# Shaping an antibody Fv against a DUF1292 domain-containing protein

Target, a DUF1292 domain-containing protein from Bacillota: MDDKFKVVDENNLEHDAEVITAFTYKNKDYLVYSVDSDEENSNILVSRLVKDGEGYDIIEDIEDNDERQEVQNAVKEILSSIE

Starting Fv, numbered sequentially along each chain: VH: QVQLQETGGGLVQPGASMKLSCKASGFLYRYYFIYWVRQRPGQGLEWVAWILIARDSADYNDKVKGRATITRDTSSNTAYLQMSSLTSEDTAVYYCARLLIVKHYWGQGTTVTVSS VL: DIVLTQTPLTLPVSPGQRATISCRASQSNGGSDFNFLQWYQQKPGQPPKLLVYWASNLQSGVPARFSGSGSGTDFTLTIHPVEPEDFATYFCQQSSSRTQTFGGGTKLEIK

Co-folded model of the target and the binder:
Amino acid sequence: MDDKFKVVDENNLEHDAEVITAFTYKNKDYLVYSVDSDEENSNILVSRLVKDGEGYDIIEDIEDNDERQEVQNAVKEILSSIE
Amino acid sequence: QVQLQETGGGLVQPGASMKLSCKASGFLYRYYFIYWVRQRPGQGLEWVAWILIARDSADYNDKVKGRATITRDTSSNTAYLQMSSLTSEDTAVYYCARLLIVKHYWGQGTTVTVSS
Amino acid sequence: DIVLTQTPLTLPVSPGQRATISCRASQSNGGSDFNFLQWYQQKPGQPPKLLVYWASNLQSGVPARFSGSGSGTDFTLTIHPVEPEDFATYFCQQSSSRTQTFGGGTKLEIK
Repeated sequence: MDDKFKVVDENNLEHDAEVITAFTYKNKDYLVYSVDSDEENSNILVSRLVKDGEGYDIIEDIEDNDERQEVQNAVKEILSSIE
Repeated sequence: QVQLQETGGGLVQPGASMKLSCKASGFLYRYYFIYWVRQRPGQGLEWVAWILIARDSADYNDKVKGRATITRDTSSNTAYLQMSSLTSEDTAVYYCARLLIVKHYWGQGTTVTVSS
Repeated sequence: DIVLTQTPLTLPVSPGQRATISCRASQSNGGSDFNFLQWYQQKPGQPPKLLVYWASNLQSGVPARFSGSGSGTDFTLTIHPVEPEDFATYFCQQSSSRTQTFGGGTKLEIK
């Protein structure tokens, strides 16, 4: 996966995304990335990092509420180490 | 399989410099925080530095700031810790590690001995 | 930087007994809502092994006789019952600030 990539929202609008970091939690891989960042603003998202049928890295939404909350706790730890 | 391996330890004289290597395999190295942690003989663990290659970001413990630099070779998944002006206080086993989040991975360590 | 103070420095116990190890954090950075505090086990000549993360979560593959508790500035690792393979040095570690720090260690010794 490239450091800079595009994501599409539910209205089919493209957004610029940039990789921040990856991590493993409970045997699943996750990607932390920023969307539509500028010098003053950054939207930080986390998605599951998986392989598609051809072996390329892709991201998937985290659908389980408990998983999402635990993963967001991990993101807080990561961000506190940066700042 | 995630693996980390340190090299570059040995005997050095006070005032000299060293360059330690951390080679990683089994993961997207430039996306993960990599930490350097050291342990003096018979003592506890001390954080030295971290690097996050994808953001070109690094930080250092105040005790080594100004004389420590992390550099990298992205083609070989290797990070380097360079330290200058070594003293006996820098004698330790140096580990590289992936420490943030649940799956922590440690290398086996490389020993640096600073003696006059 | 957050200073972690472990007590005791040396803890003699017999197999089958309960061991309790304490870690206190300084207040220099203020508390975190999630208490990112870890416990490690280290045997001579080996790198540390993670036992507990985020104060109370047991790492996969770690026996249930290990448990962590605490919040804010006071944290505890409990081993009950102590087994012969548990004689080792134990460290707490925090990741709640940009600088990560470790406790000074507690050596669990056979009594």

All structures and binding effects here are computed predictions, not measurements.

## The light chain and the target helix

Would light-chain F to L at position 34, Y to D at 53, S to D at 95 and S to A at 96 hurt binding?

Prediction: Yes, they should hurt, so the start remains the current lead. Light-chain F34 rests on target N73 and S95 hydrogen-bonds to target E77, while Y53 and S96 only graze the target. The variant cannot be placed reliably. Aspartate at 95 might repel E77, but that mutation is not tested alone.

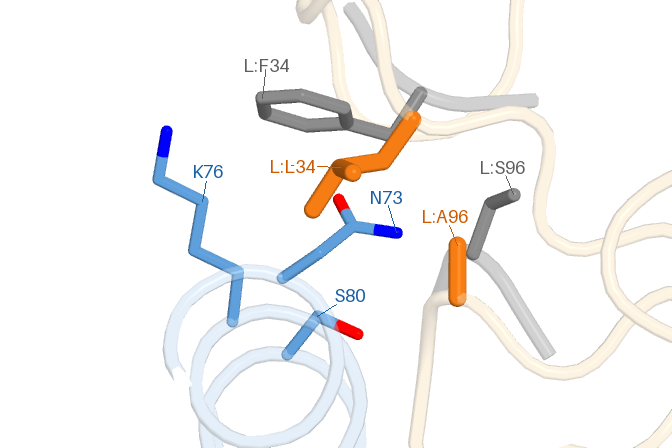
Light-chain F to L at 34 and S to A at 96 overlaid on the lead's pose near target N73 and S80, with old side chains gray, new ones orange and target residues blue. Each close-up shows one of several predicted models, with close polar atoms joined by dashes; the text goes by what most predictions agree on, which may be fewer bonds.

Would you keep or drop light-chain G to D at position 31, F to Y at 36 and R to K at 98?

Prediction: Drop them; modelled binding suffers. Light-chain F36 lies against target N73, K76 and E77, R98 shares a backbone hydrogen bond with target S80, and G31 has no steady partner. Without a dependable pose for the variant, the cause stays open.

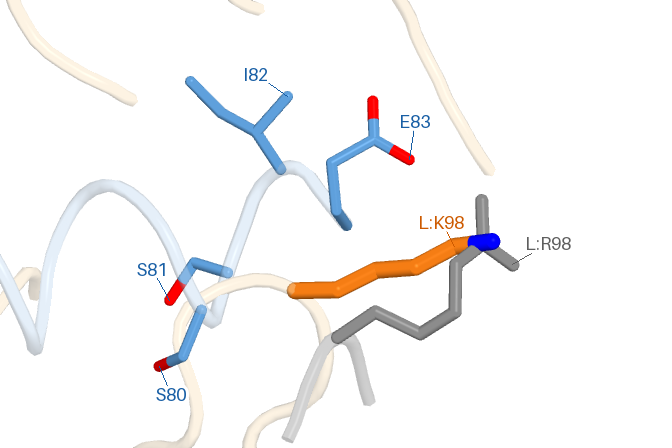
Light-chain R to K at 98 overlaid near target S80 and E83.

Is binding preserved with light-chain F to Y at positions 34 and 36 and S to L at 96?

Prediction: No, it is expected to fall. Both phenylalanines touch target N73, and light-chain S96 skims target S80. The variant adds hydroxyls and bulk here, but yields no trustworthy pose to explain the loss.

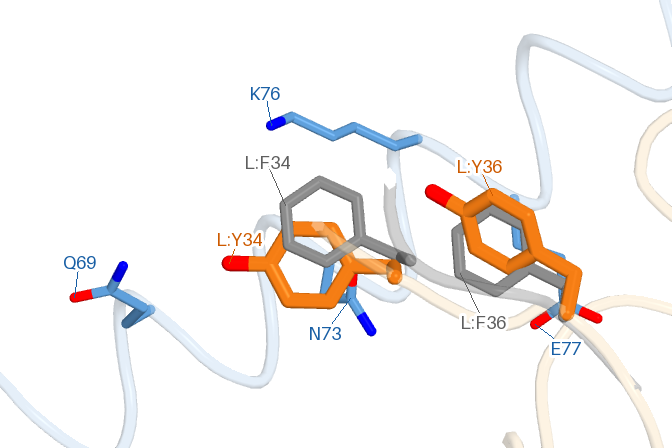
Light-chain F to Y at 34 and 36 overlaid near target N73, K76 and E77.

## The heavy chain and the target strand

How does heavy-chain K to P at position 103 affect complex formation?

Prediction: Complex formation is predicted to be favoured, and this variant becomes the current lead. Lysine's hydrogen bond to target N27 gives way to proline packing against target T24, and heavy-chain Y31 gains packing with target M1. Proline may steady CDR-H3 beside the strand.

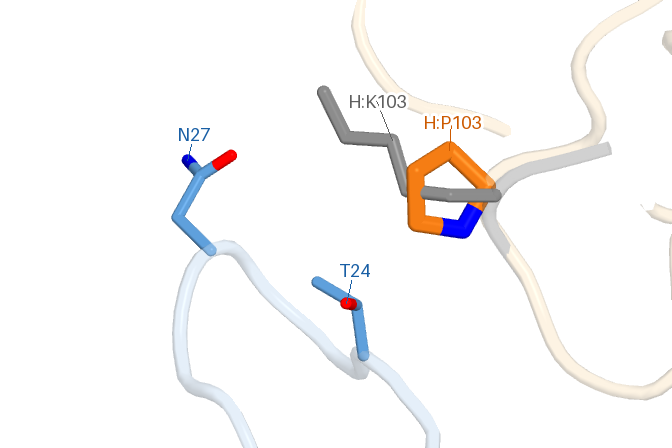
Heavy-chain K to P at 103 beside target T24 and N27.

Do heavy-chain Y to D at position 31 and Y to W at 32, with light-chain F to Y at 34, change binding at all?

Prediction: Yes, computed binding weakens sharply. Heavy-chain Y31 hydrogen-bonds to target M1, D3, T21 and A22, while Y32 covers target A22 and F23 and bonds to T24. Light-chain F34 meets target K76. No reliable pose emerges; plausibly, aspartate sacrifices ring packing and repels D3.

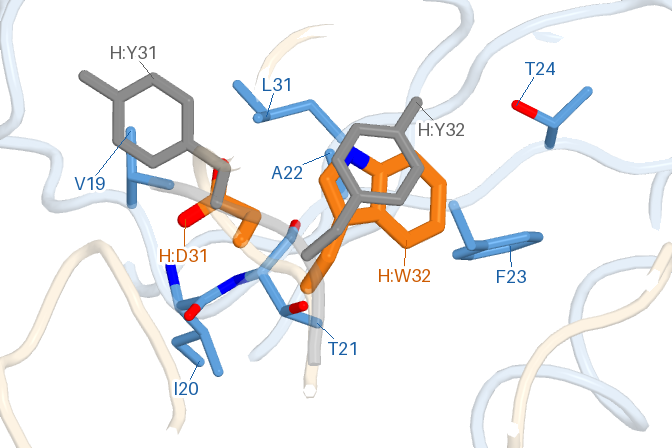
Heavy-chain Y to D at 31 and Y to W at 32 overlaid near target V19, A22 and F23.

Would heavy-chain F to N at position 33 hurt how the binder sticks?

Prediction: Yes, it is predicted to hurt badly. The phenylalanine sits against target I82, and the variant has no convincing pose. Polar asparagine is probably a poor partner for that hydrophobic side chain.

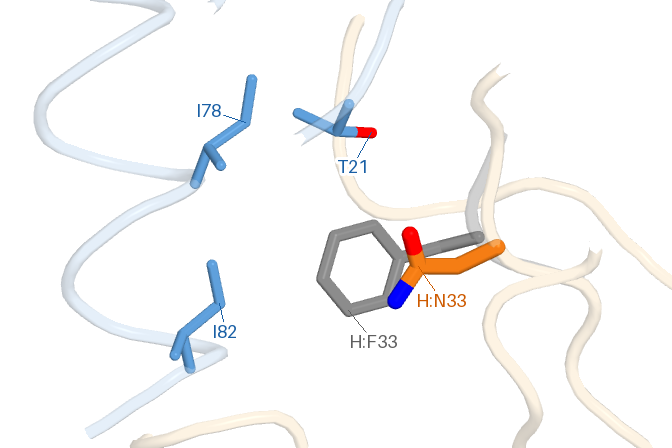
Heavy-chain F to N at 33 overlaid near target I78 and I82.

Would you keep or drop heavy-chain L to D at position 100 and I to P at 101, with light-chain G to D at 31 and T to A at 99?

Prediction: Keep them; modelled binding improves, giving a new lead. Heavy-chain position 100 leaves target E77 and I78 to hydrogen-bond with the backbone of target T24. P101 retains isoleucine's contacts with target A74 and I78 but loses the rest. Light-chain D31 gains a salt bridge to target K76, while position 99 stays uninvolved. The new polar bonds may outweigh the lost packing, though neighbouring contacts also shift.

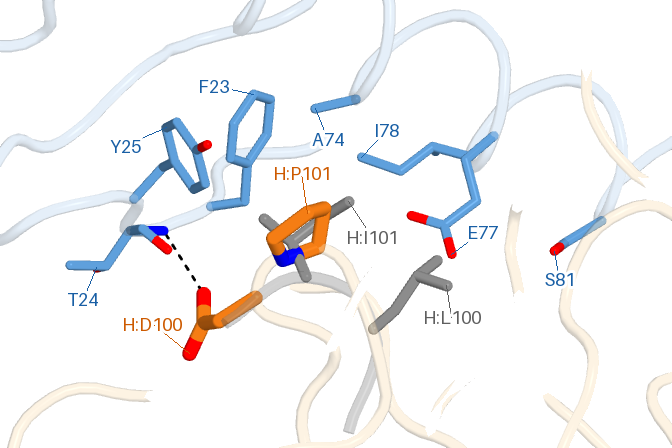
Heavy-chain L to D at 100 and I to P at 101 beside target T24, A74 and I78.

Is binding preserved with heavy-chain Y to M at position 31, A to P at 54 and V to I at 102, plus light-chain Y to G at 53?

Prediction: No, it is expected to drop steeply. Heavy-chain Y31 bonds to target M1 and D57, A54 touches target V19, and V102 grazes target E77. Light-chain Y53 packs and hydrogen-bonds with target Y25. Removing both tyrosines may be costly, but the variant's placement is too uncertain to tell.

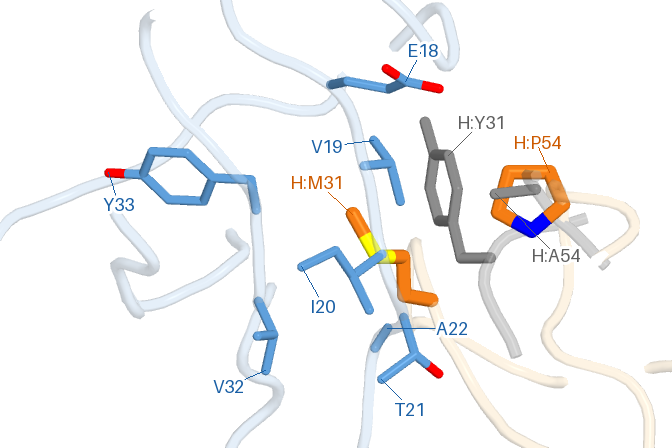
Heavy-chain Y to M at 31 and A to P at 54 overlaid near target V19 and T21.

## The loops near the target's termini

What does light-chain R to K at position 98 do to complex formation?

Prediction: It should leave it about the same, and the current lead stays. Packing against target E83 disappears, but the backbone hydrogen bond to target S80 survives, as it needs no particular side chain.

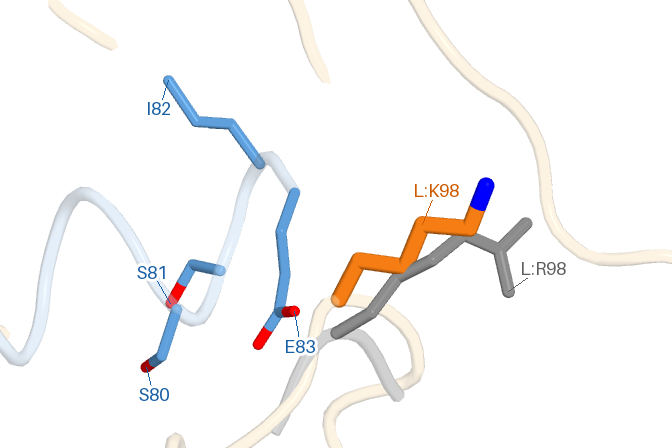
Light-chain R to K at 98 beside target S80 and E83.

Does heavy-chain Y to E at position 31 do anything to binding?

Prediction: Yes, it greatly weakens computed binding and leaves no credible pose. The tyrosine nestles against target M1 and L49 and hydrogen-bonds to target D57. Glutamate probably fails to replace the ring while bringing negative charge into an acidic neighbourhood.

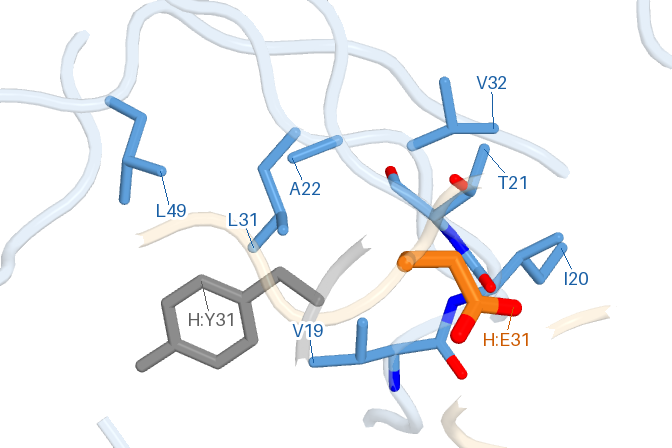
Heavy-chain Y to E at 31 overlaid near target A22 and L49.

Would heavy-chain F to P at position 33 and V to S at 102, with light-chain F to Y at 34 and R to K at 98, hurt binding?

Prediction: No, they should help greatly, and all four enter the current lead. Where valine only brushed target E77, heavy-chain S102 makes backbone-to-backbone hydrogen bonds with target T24, Y25 and K26. Heavy-chain P33 loses contact with target T21 and S81 but keeps I78 and I82. Both light-chain positions retain their partners. Backbone pairing is a plausible source of the gain, though no variant isolates it.

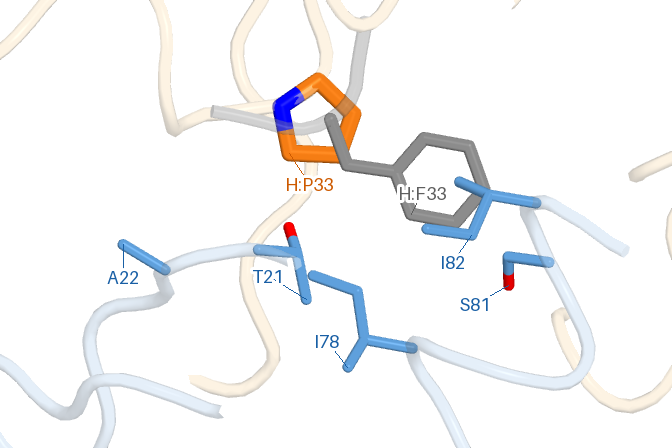
Heavy-chain F to P at 33 beside target I78 and I82.

Would you keep or drop heavy-chain L to Y at position 28 and Y to E at 31, with light-chain F to L at 36 and S to N at 96?

Prediction: Drop them; modelled binding suffers severely. Heavy-chain L28 touches target D57, light-chain F36 lies along the target helix, and light-chain S96 skims it. The variant has no settled pose, and glutamate at heavy-chain 31, already damaging alone, could suffice to explain the loss.

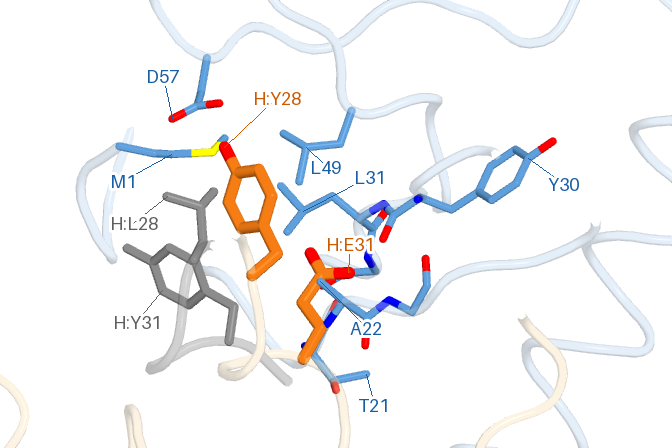
Heavy-chain L to Y at 28 and Y to E at 31 overlaid near target M1, L49 and D57.

## CDR-H2 and the surrounding loops

Is binding preserved with heavy-chain L to R at position 28, L to F at 52 and P to M at 101?

Prediction: No, it is expected to be much reduced. R28 turns packing with target D57 into a salt bridge as well, but approaches the like-charged target K51. F52 presses closer to target T21 and I82, and M101 adds target Y25. Meanwhile, heavy-chain Y31 loses a hydrogen bond to target D3, and P33 and D100 lose packing with target I82 and T24. The larger side chains may dislodge more valuable contacts.

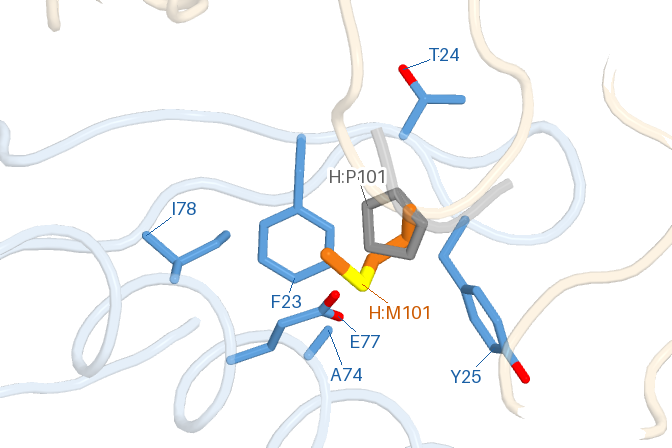
Heavy-chain P to M at 101 beside target F23, Y25 and A74.

How do heavy-chain A to V at position 54 and light-chain G to E at 30 and F to Y at 36 affect complex formation?

Prediction: It is predicted to be favoured, making this the current lead. Heavy-chain V54 packs against target D3 and V19, where alanine hardly reached. Light-chain Y36 trades packing with target N73 and K76 for a hydrogen bond to N73's backbone, still touching E77. Light-chain E30 finds no steady partner, and heavy-chain S102 extends its pairing to target N27. Added packing and hydrogen bonding may both contribute.

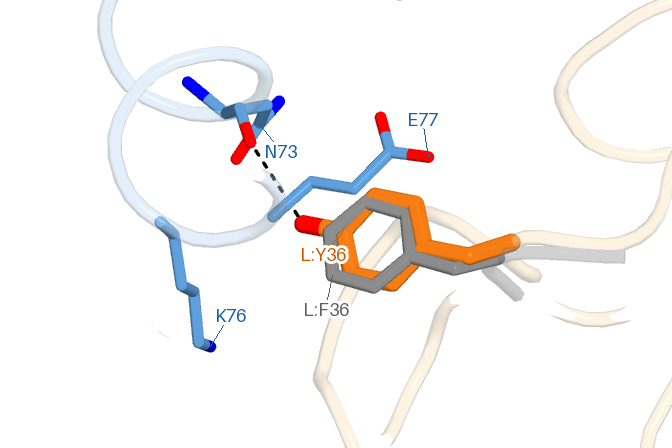
Light-chain F to Y at 36 beside target N73, K76 and E77.

Do heavy-chain Y to T at position 35 and W to T at 50, with light-chain D to Y at 31 and Y to T at 36, change binding at all?

Prediction: Yes, computed binding weakens greatly. Light-chain T36 loses the bond to target N73, and light-chain position 31 grazes target S80 instead of K76. Heavy-chain T35 loses a faint helix contact, though T50 still reaches target I82. Heavy-chain contacts with target D3 and D57 also lapse. Shrinking three aromatics may loosen the whole fit.

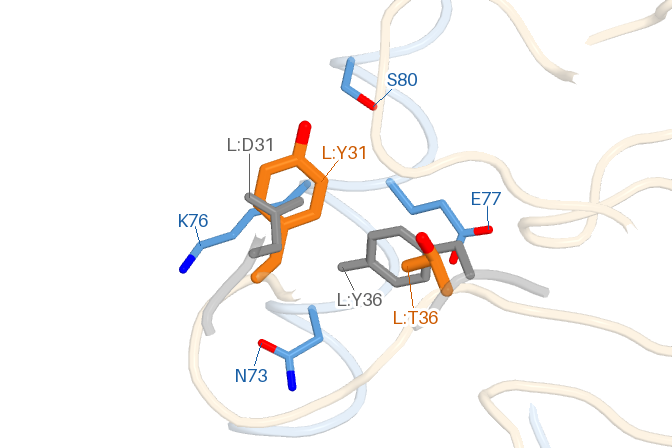
Light-chain Y to T at 36 and D to Y at 31 beside target N73, K76 and S80.

Would heavy-chain R to V at position 55 and R to T at 98, with light-chain Y to Q at 36, hurt binding?

Prediction: Yes, they are predicted to hurt badly. Heavy-chain R55 leans on target I20, heavy-chain R98 hydrogen-bonds to target T24, and light-chain Y36 bonds to target N73. Both strand and helix contacts may suffer, but no reliable pose shows which.

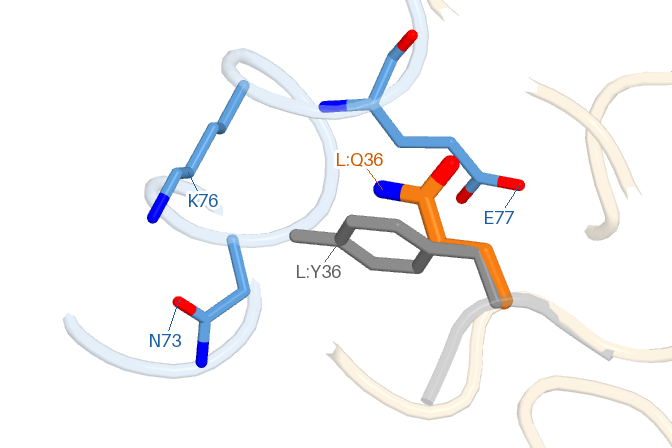
Light-chain Y to Q at 36 overlaid near target N73 and E77.

## The whole interface

The best design is predicted to bind far better than the start. It carries heavy-chain P33, V54, D100, P101, S102 and P103, with light-chain E30, D31, Y34, Y36, K98 and A99.

Its sequence: VH: QVQLQETGGGLVQPGASMKLSCKASGFLYRYYPIYWVRQRPGQGLEWVAWILIVRDSADYNDKVKGRATITRDTSSNTAYLQMSSLTSEDTAVYYCARLDPSPHYWGQGTTVTVSS VL: DIVLTQTPLTLPVSPGQRATISCRASQSNEDSDYNYLQWYQQKPGQPPKLLVYWASNLQSGVPARFSGSGSGTDFTLTIHPVEPEDFATYFCQQSSSKAQTFGGGTKLEIK

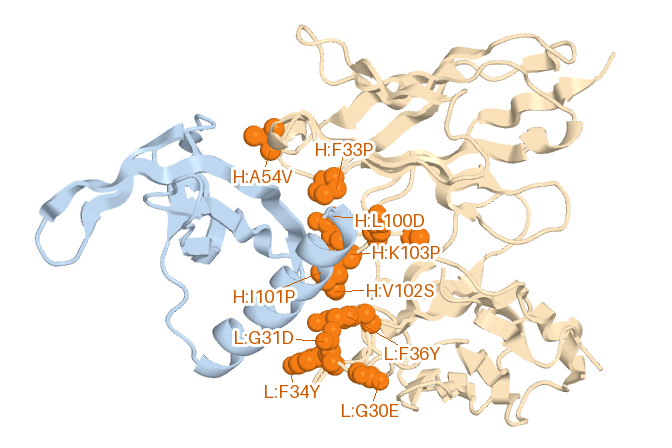
The final complex, with the target pale blue, the binder pale orange and side chains that differ from the start as orange spheres.

The predictions favour gripping the target's strand and helix together. Along the strand, they favour tyrosine at heavy-chain 31, which also reaches the target's N-terminus, and a CDR-H3 whose D100 and S102 hydrogen-bond to the target backbone from T24 to N27. Prolines at heavy-chain 101 and 103 accompany that pairing, though only P103 is shown to help alone.

On the helix, they favour nonpolar heavy-chain residues at 33 and 50 against the target's I78 and I82 patch, an aromatic at light-chain 36 beside target N73, and hydrogen bonds from light-chain W54 and S95 to target E77. Light-chain 98 accepts arginine or lysine.

The clearest things to avoid are an acidic residue at heavy-chain 31 and asparagine at heavy-chain 33. Combined mutations also caution against stripping several interface aromatics at once, or adding bulk that displaces established contacts.